Nanobody mutations against a DUF5615 domain-containing protein

Target sequence: MKLLLDENVDVRFKFRFENTIHEVFTVRDMEWNGIKNGKLLQLAAEKGFNAFLCVDKNLPYQQNLTTLALPVIVLNVHRNVLPSLKQLLPDLLVLLNQTLKNQVYIVG

Starting nanobody sequence: QVQLQESGGGLVQAGGSLRLSCAASGRLFDSILIGWYRQAPGKERELVATILGTLWIDYADSVRGRFTIARDNAKNTVYLQMNSLNPEDTAVYYCNAKVFNPRTGRVEHYWGQGTQVTVSS

Computed backbone of the complex, before any changes:
Amino acid sequence: MKLLLDENVDVRFKFRFENTIHEVFTVRDMEWNGIKNGKLLQLAAEKGFNAFLCVDKNLPYQQNLTTLALPVIVLNVHRNVLPSLKQLLPDLLVLLNQTLKNQVYIVG
Amino acid sequence: QVQLQESGGGLVQAGGSLRLSCAASGRLFDSILIGWYRQAPGKERELVATILGTLWIDYADSVRGRFTIARDNAKNTVYLQMNSLNPEDTAVYYCNAKVFNPRTGRVEHYWGQGTQVTVSS
């Protein structure tokens, strides 16, 4: 899959996918910093992204869920730090091996 | 529902080898992640090795190069070959399956009962 990490996700997390089939980009890699979430998701879908990964549990509910442009995955961590994100990687990879719908998924 | 049964544990001298087996009662799809975890007395359970289908395998740094995980779909079984064992490998080893549930949109975890591995010096 082609994955977009929200700018609040630790950038080092993308390197945990280097031995997988997934291509991972950050909002910063795309130079999309500051784009509002609704427009961000539409732009990501237009650029061929398959899912958006975030740590903000409120972000999906700030969107119109009936018109979500691509799958949104919430990384549900106690602390937004790399060790906590790494612990979710097995569950995340199981989810990413599915055909995803344009809906909110929670990992963790 | 997945039920898991570990076997192959026991007592072995340092430098020796063991092969653990995790037999599943449910169908193992390539989309199911199978892992080996271990827990030594007084310590937290830690990841040892994982396999997702035939494409992705990962190991804890402490076992990389010594342990090998492999999957046999025909037997519905995942193996952990443990070589060059040392006393610090002494633990209860647990098999774990991670399965996506499309009804809940969540990944579910299933655990075996564990098998004891004891490495003597």
């Amino acid at each position: 899959m082609k994955l977009l990490l929200d700018e609040n996700v630790d950038v080092r997390f993308k390197f945990r996918f280097e031995n997988t089939i997934h291509e991972v980009f950050t909002v910063r890699d795309m130079e999309w910093n500051g784009i509002k979430n609704g427009k961000l998701l539409q732009l990501a879908a237009e650029k061929g992204f398959n899912a958006f990964l975030c740590v903000d549990k409120n972000l999906p509910y700030q969107q119109n869920l009936t018109t979500l442009a691509l799958p949104v995955i919430v990384l549900n961590v106690h602390r937004n730090v790399l060790p906590s994100l790494k612990q979710l990687l097995p569950d995340l990879l199981v989810l990413l091996n599915q055909t995803l719908k344009n809906q909110v998924y929670i990992v963790g | 529902q997945v039920q898991l049964q570990e076997s192959g544990g026991g007592l072995v001298q340092a430098g020796g080898s063991l092969r653990l087996s995790c037999a599943a009662s449910g169908r193992l799809f390539d989309s199911i992640l199978i892992g080996w975890y271990r827990q030594a007395p007084g310590k937290e359970r830690e990841l040892v090795a994982t396999i997702l289908g035939t494409l992705w395998i990962d190991y804890a740094d402490s076992v990389r190069g010594r342990f090998t995980i492999a999957r046999d779909n025909a037997k519905n079984t995942v193996y952990l070959q443990m070589n060059s064992l040392n006393p610090e490998d002494t633990a209860v080893y647990y098999c774990n399956a991670k399965v996506f549930n499309p009804r809940t949109g969540r990944v579910e975890h299933y655990w075996g009962q564990g098998t004891q591995v004891t490495v003597s010096s």

The site on this DUF5615 domain-containing protein centres on a helix bearing Pro90, Asp91, Leu93, Val94 and Leu95, a largely hydrophobic stretch with one acidic side chain. Target loop residues Thr20 and Gln98 and strand residue Ile106 lie alongside. All structures and binding effects described here are computed, not measured. Mutations are always in the nanobody, and the starting sequence is the first lead.

1. What do Ser31Leu in CDR1 and Lys98Trp in CDR3 do together? Prediction: The variant is a far poorer predicted binder, so the lead stays. Ser31 only grazes the target, whereas Lys98 rests against target Pro90 and forms a salt bridge with Asp91. Tryptophan adds bulk and removes that charge, which may matter, but the variant cannot be placed reliably and neither mutation can be singled out.

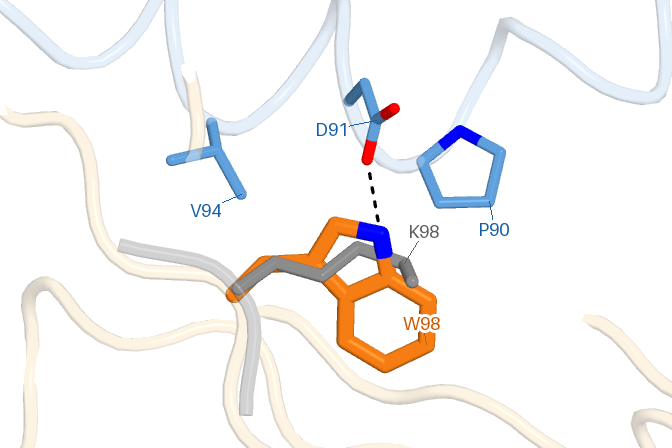
Lys98Trp beside target Pro90, Asp91 and Val94, with the old side chain gray, the new one orange and target residues blue. The close-ups each come from a single predicted structure, whose polar contacts are dashed; the text counts only contacts that most of the models share.

2. How does Arg106His in CDR3 affect the complex? Prediction: It is predicted to destabilize the complex and is not kept. Arginine lies against target Ile106, which histidine scarcely reaches. The long arginine side chain probably spans the distance to this strand better than a compact ring can.

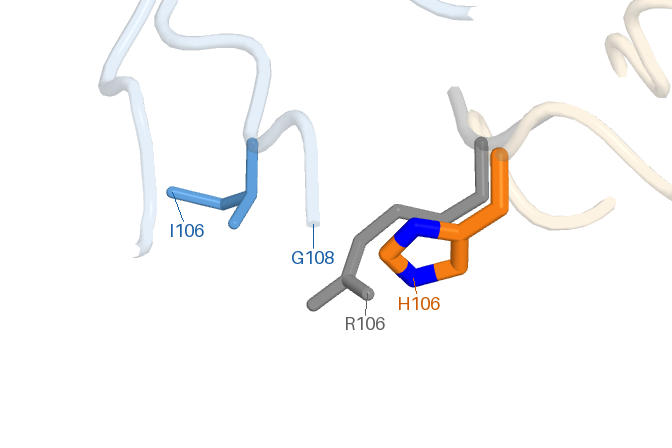
Arg106His with target Ile106 and Gly108.

3. What follows from Ser31Asn in CDR1? Prediction: Predicted binding is stronger, and this variant becomes the current lead. Both side chains merely brush target Val94, Asn97 and Gln98. An amide offers more hydrogen-bonding options than a hydroxyl, but the contacts in this model do not explain the gain.

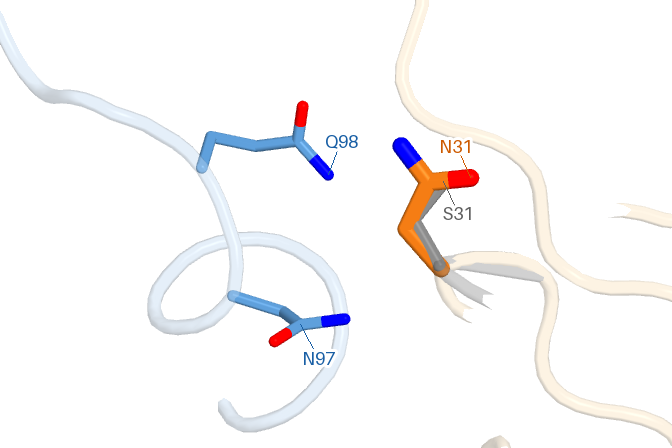
Ser31Asn near target Asn97 and Gln98.

4. How does Leu33Lys in CDR1 fare alongside Trp56Phe in CDR2? Prediction: The pair is predicted to be severely damaging and is dropped. In the current lead, Leu33 covers target Pro90 and Val94, and Trp56 meets target Leu93; the variant has no dependable bound arrangement. A charge on this nonpolar surface, a smaller aromatic ring, or both could be responsible.

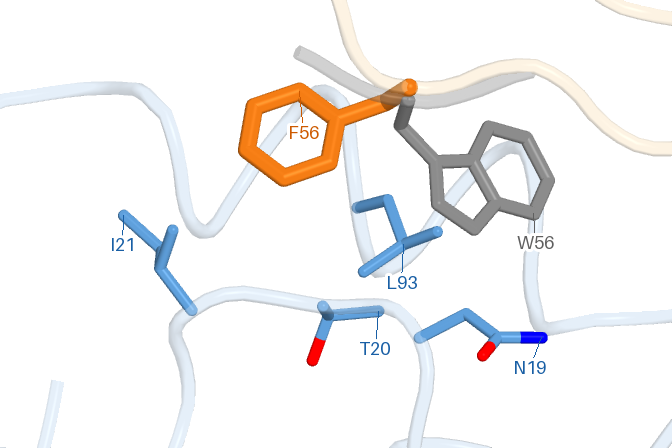
Trp56Phe, overlaid on the earlier design's pose, with target Asn19, Thr20, Ile21 and Leu93.

5. What if CDR3 carries both Lys98Ala and Val107Tyr? Prediction: This is expected to be a much weaker binder, and the lead is unchanged. Alanine cannot replace the salt bridge from Lys98 to target Asp91, and tyrosine may be too large for the spot where Val107 meets target Asp91 and Val94. With no trustworthy model of the complex, both explanations remain inferences.

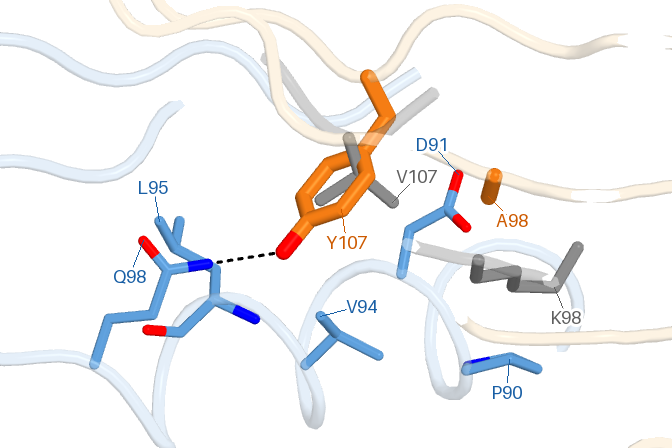
Val107Tyr and Lys98Ala with target Pro90, Asp91, Val94, Leu95 and Gln98.

6. What is the effect of Gly105Leu in CDR3? Prediction: It is predicted to be advantageous and joins Ser31Asn in the current lead. Glycine, lacking a side chain, hardly engages target Tyr105, whereas leucine settles against it. The added hydrophobic contact with this aromatic strand residue is the likely source of the gain.

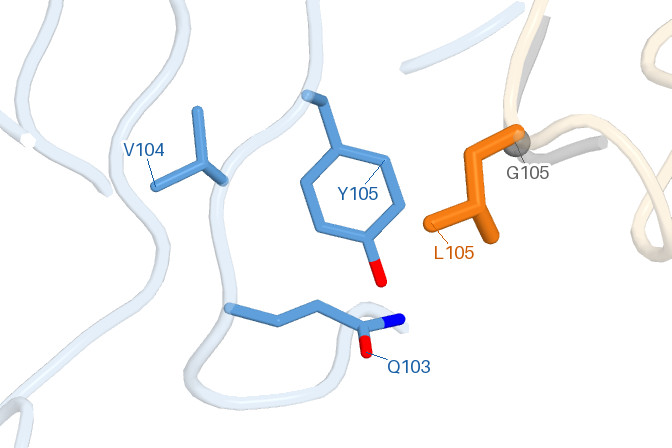
Gly105Leu beside target Gln103, Val104 and Tyr105.

7. How does Trp56Tyr in CDR2 compare with the current lead? Prediction: Predicted binding is about the same, and tryptophan stays. Trp56 here contacts target Leu89, Pro90 and Leu93, while tyrosine contacts Thr20 and Leu93. Either aromatic ring seems able to cover target Leu93, with some freedom in the surrounding contacts.

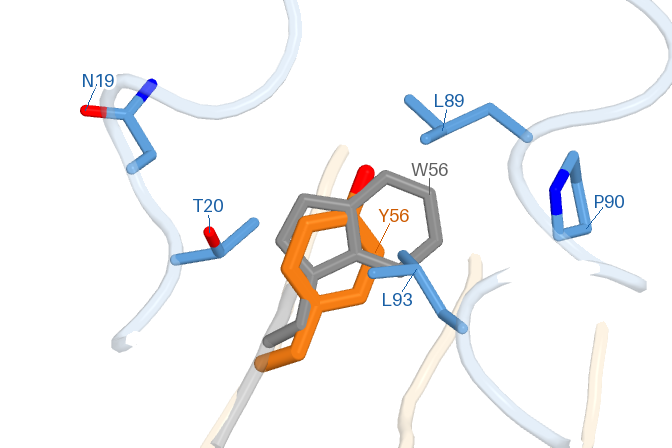
Trp56Tyr among target Thr20, Leu89, Pro90 and Leu93.

8. What happens with Leu52Trp, also in CDR2? Prediction: The variant is a poorer predicted binder and is set aside. Tryptophan retains leucine's contact with target Leu93 and also reaches Asn97, but binder Trp56 loses its contact with target Pro90. The larger ring may crowd its neighbour, costing more than the extra reach provides.

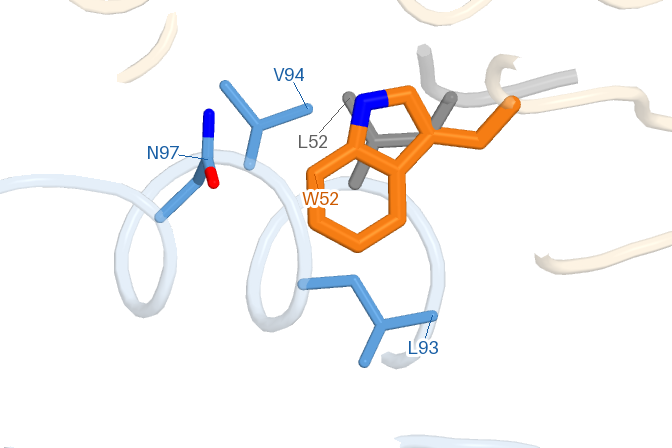
Leu52Trp with target Leu93, Val94 and Asn97.

9. What does Asn31His do in CDR1? Prediction: It is predicted to be tolerated, with no real gain, so asparagine remains. In the current lead, Asn31 now hydrogen-bonds to target Asn97. Histidine only skims target Val94, Asn97 and Gln98, while binder Trp56 picks up target Thr20. The hydrogen bond may contribute little, or the new contact may offset its loss.

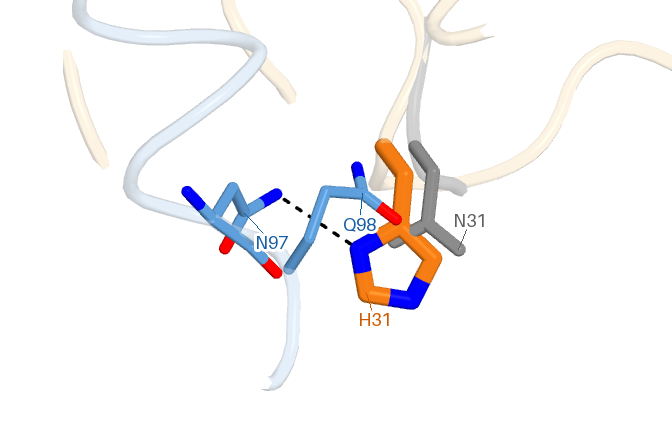
Asn31His near target Asn97 and Gln98.

10. How do Leu33Ser in CDR1 and Val107Arg in CDR3 combine? Prediction: Predicted binding is far weaker, and neither mutation is kept. Both original side chains lean on target Val94, with Leu33 also meeting target Pro90 and Val107 meeting target Asp91. The variant's position on the target is uncertain. Replacing both with polar residues plausibly strips the helix of its hydrophobic cover.

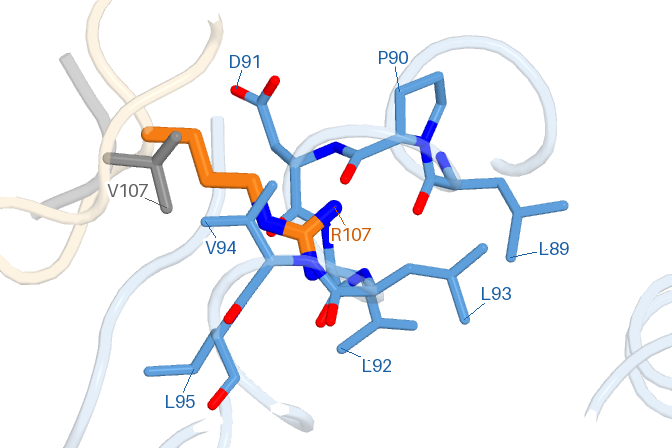
Val107Arg, overlaid on the earlier design's pose, along target residues Leu89 to Leu95.

11. What comes of Phe29Asp in CDR1 with Glu108Asp in CDR3? Prediction: The variant is a better predicted binder, and both mutations enter the current lead. Neither position makes lasting contact with the target, before or after. However, binder Asp30 gains a backbone hydrogen bond to target Asn97, which suggests an indirect adjustment of CDR1. The credit cannot be assigned to either mutation alone.

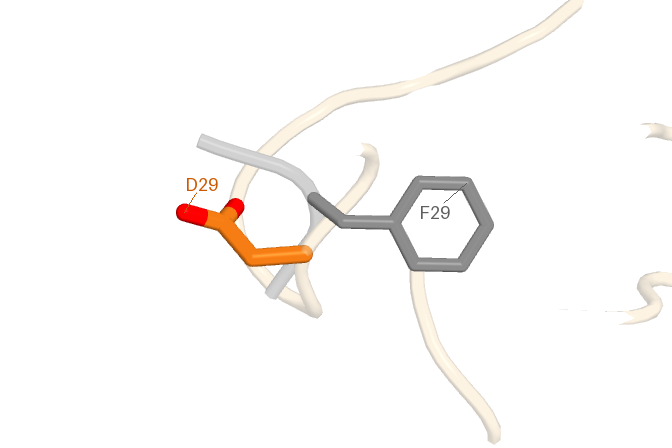
Phe29Asp, with no target residue close enough to be drawn.

12. What is expected of Trp56Asp in CDR2 with Val107Glu in CDR3? Prediction: Together they are predicted to destabilize the complex greatly, so the lead stands. Trp56 lies against target Thr20, Leu89 and Leu93, and Val107 against target Asp91 and Val94. No reliable complex emerges for the variant. Carboxylates are costly to bury against nonpolar residues, and Glu107 may also repel target Asp91.

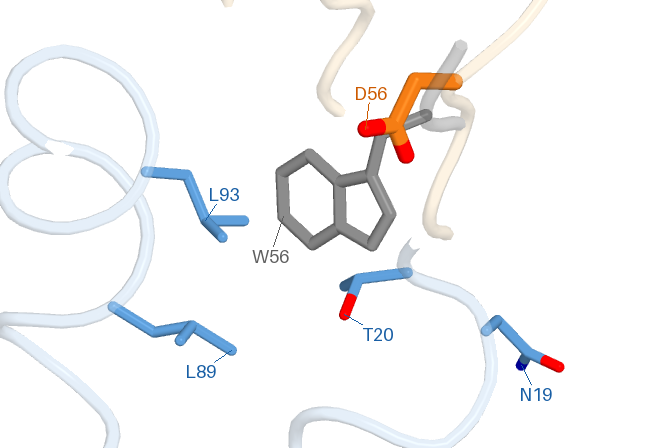
Trp56Asp, overlaid on the earlier design's pose, with target Asn19, Thr20, Leu89 and Leu93.

13. How does Leu33Met in CDR1 fare with Trp56Tyr in CDR2? Prediction: Predicted binding is essentially unchanged, and the current lead is retained. Methionine keeps leucine's contacts with target Pro90 and Val94 and adds Leu93. Tyrosine keeps target Thr20 and Leu93 but gives up Leu89. Binder Lys98 loses its salt bridge to target Asp91, suggesting that this bridge can be spared when hydrophobic packing is maintained.

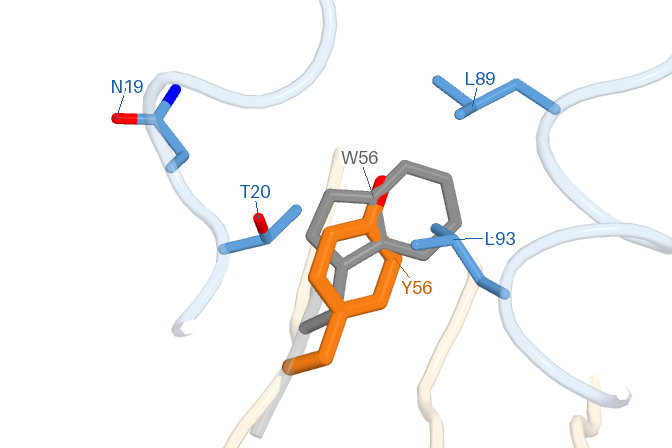
Trp56Tyr beside target Asn19, Thr20, Leu89 and Leu93.

14. What does Leu33Arg in CDR1 do? Prediction: The variant is expected to be a far weaker binder and is discarded. Arginine still meets target Pro90 and Val94, but binder Trp56 trades target Leu93 for Ile21, and the Lys98 salt bridge disappears. Since variant 13 tolerates losing that bridge, the likelier cause is a charge on the hydrophobic patch, together with the disturbed packing nearby.

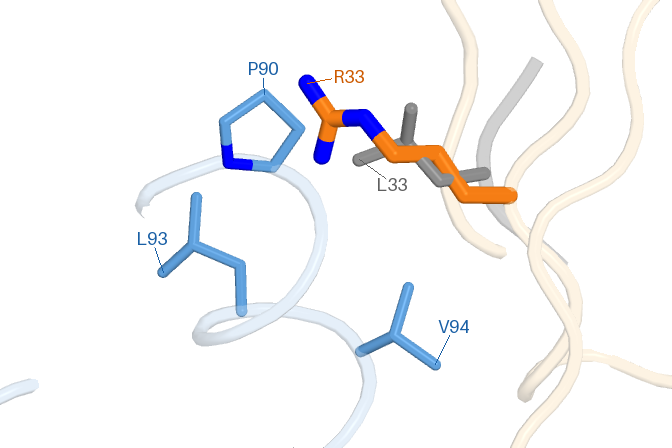
Leu33Arg with target Pro90, Leu93 and Val94.

15. What results from Asp58Ser in CDR2 plus Val107Ala in CDR3? Prediction: This is a much poorer predicted binder, and the lead holds. In the current lead, Asp58 forms a salt bridge with target Arg16, and Val107 sits against target Asp91 and Val94. The variant cannot be positioned with confidence. Serine lacks the charge and alanine offers less nonpolar surface, so either loss could contribute.

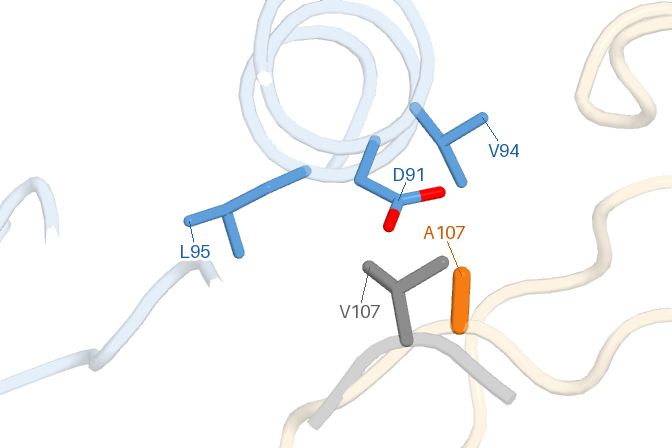
Val107Ala near target Asp91, Val94 and Leu95.

16. How does Val107Lys in CDR3 affect binding? Prediction: It is predicted to be highly damaging and is not adopted. Lysine could in principle pair with target Asp91, yet no convincing bound structure results. Because this mutation stands alone, it shows that the position matters in its own right, probably through valine's compact, nonpolar fit against target Asp91 and Val94.

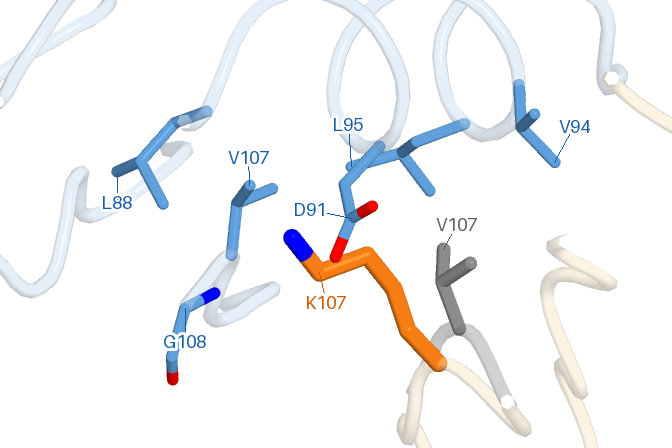
Val107Lys, overlaid on the earlier design's pose, with target Leu88, Asp91, Val94 and Leu95.

The best design is variant 11, which carries Phe29Asp, Ser31Asn, Gly105Leu and Glu108Asp. It is a far better predicted binder than the starting nanobody, and its interface is modelled with confidence.

Final nanobody sequence: QVQLQESGGGLVQAGGSLRLSCAASGRLDDNILIGWYRQAPGKERELVATILGTLWIDYADSVRGRFTIARDNAKNTVYLQMNSLNPEDTAVYYCNAKVFNPRTLRVDHYWGQGTQVTVSS

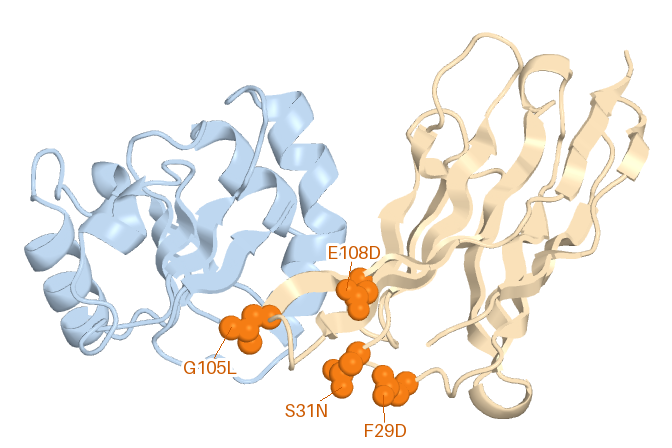
The whole final complex, with the target pale blue, the binder pale orange and the side chains that differ from the start as orange spheres.

The predictions favor a binder that covers the target helix with hydrophobic side chains. That means leucine or methionine at binder position 33 over target Pro90 and Val94, valine at 107 against target Val94, and leucine at 52 with tryptophan or tyrosine at 56 around target Leu93. At the neighbouring strand, they favor binder Leu105 against target Tyr105, and binder Arg106, which in the final model also hydrogen-bonds to the backbone of target Ile106 and Gly108. Binder Phe100, never varied, contacts target Leu95, Gln98 and Tyr105.

Polar contacts surround this core in the favored design: binder Lys98 and His109 with target Asp91, binder Asp58 with target Arg16, and binder Asp30 and Asn31 with target Asn97. Their individual worth is less certain. Histidine serves about as well at binder position 31, and the aspartates at 29 and 108 are supported only as a pair. The predictions disfavor positive charge at binder position 33 or 107, tryptophan at 52 and histidine at 106. Every variant that replaces binder Val107, alone or in combination, is predicted to bind far more weakly.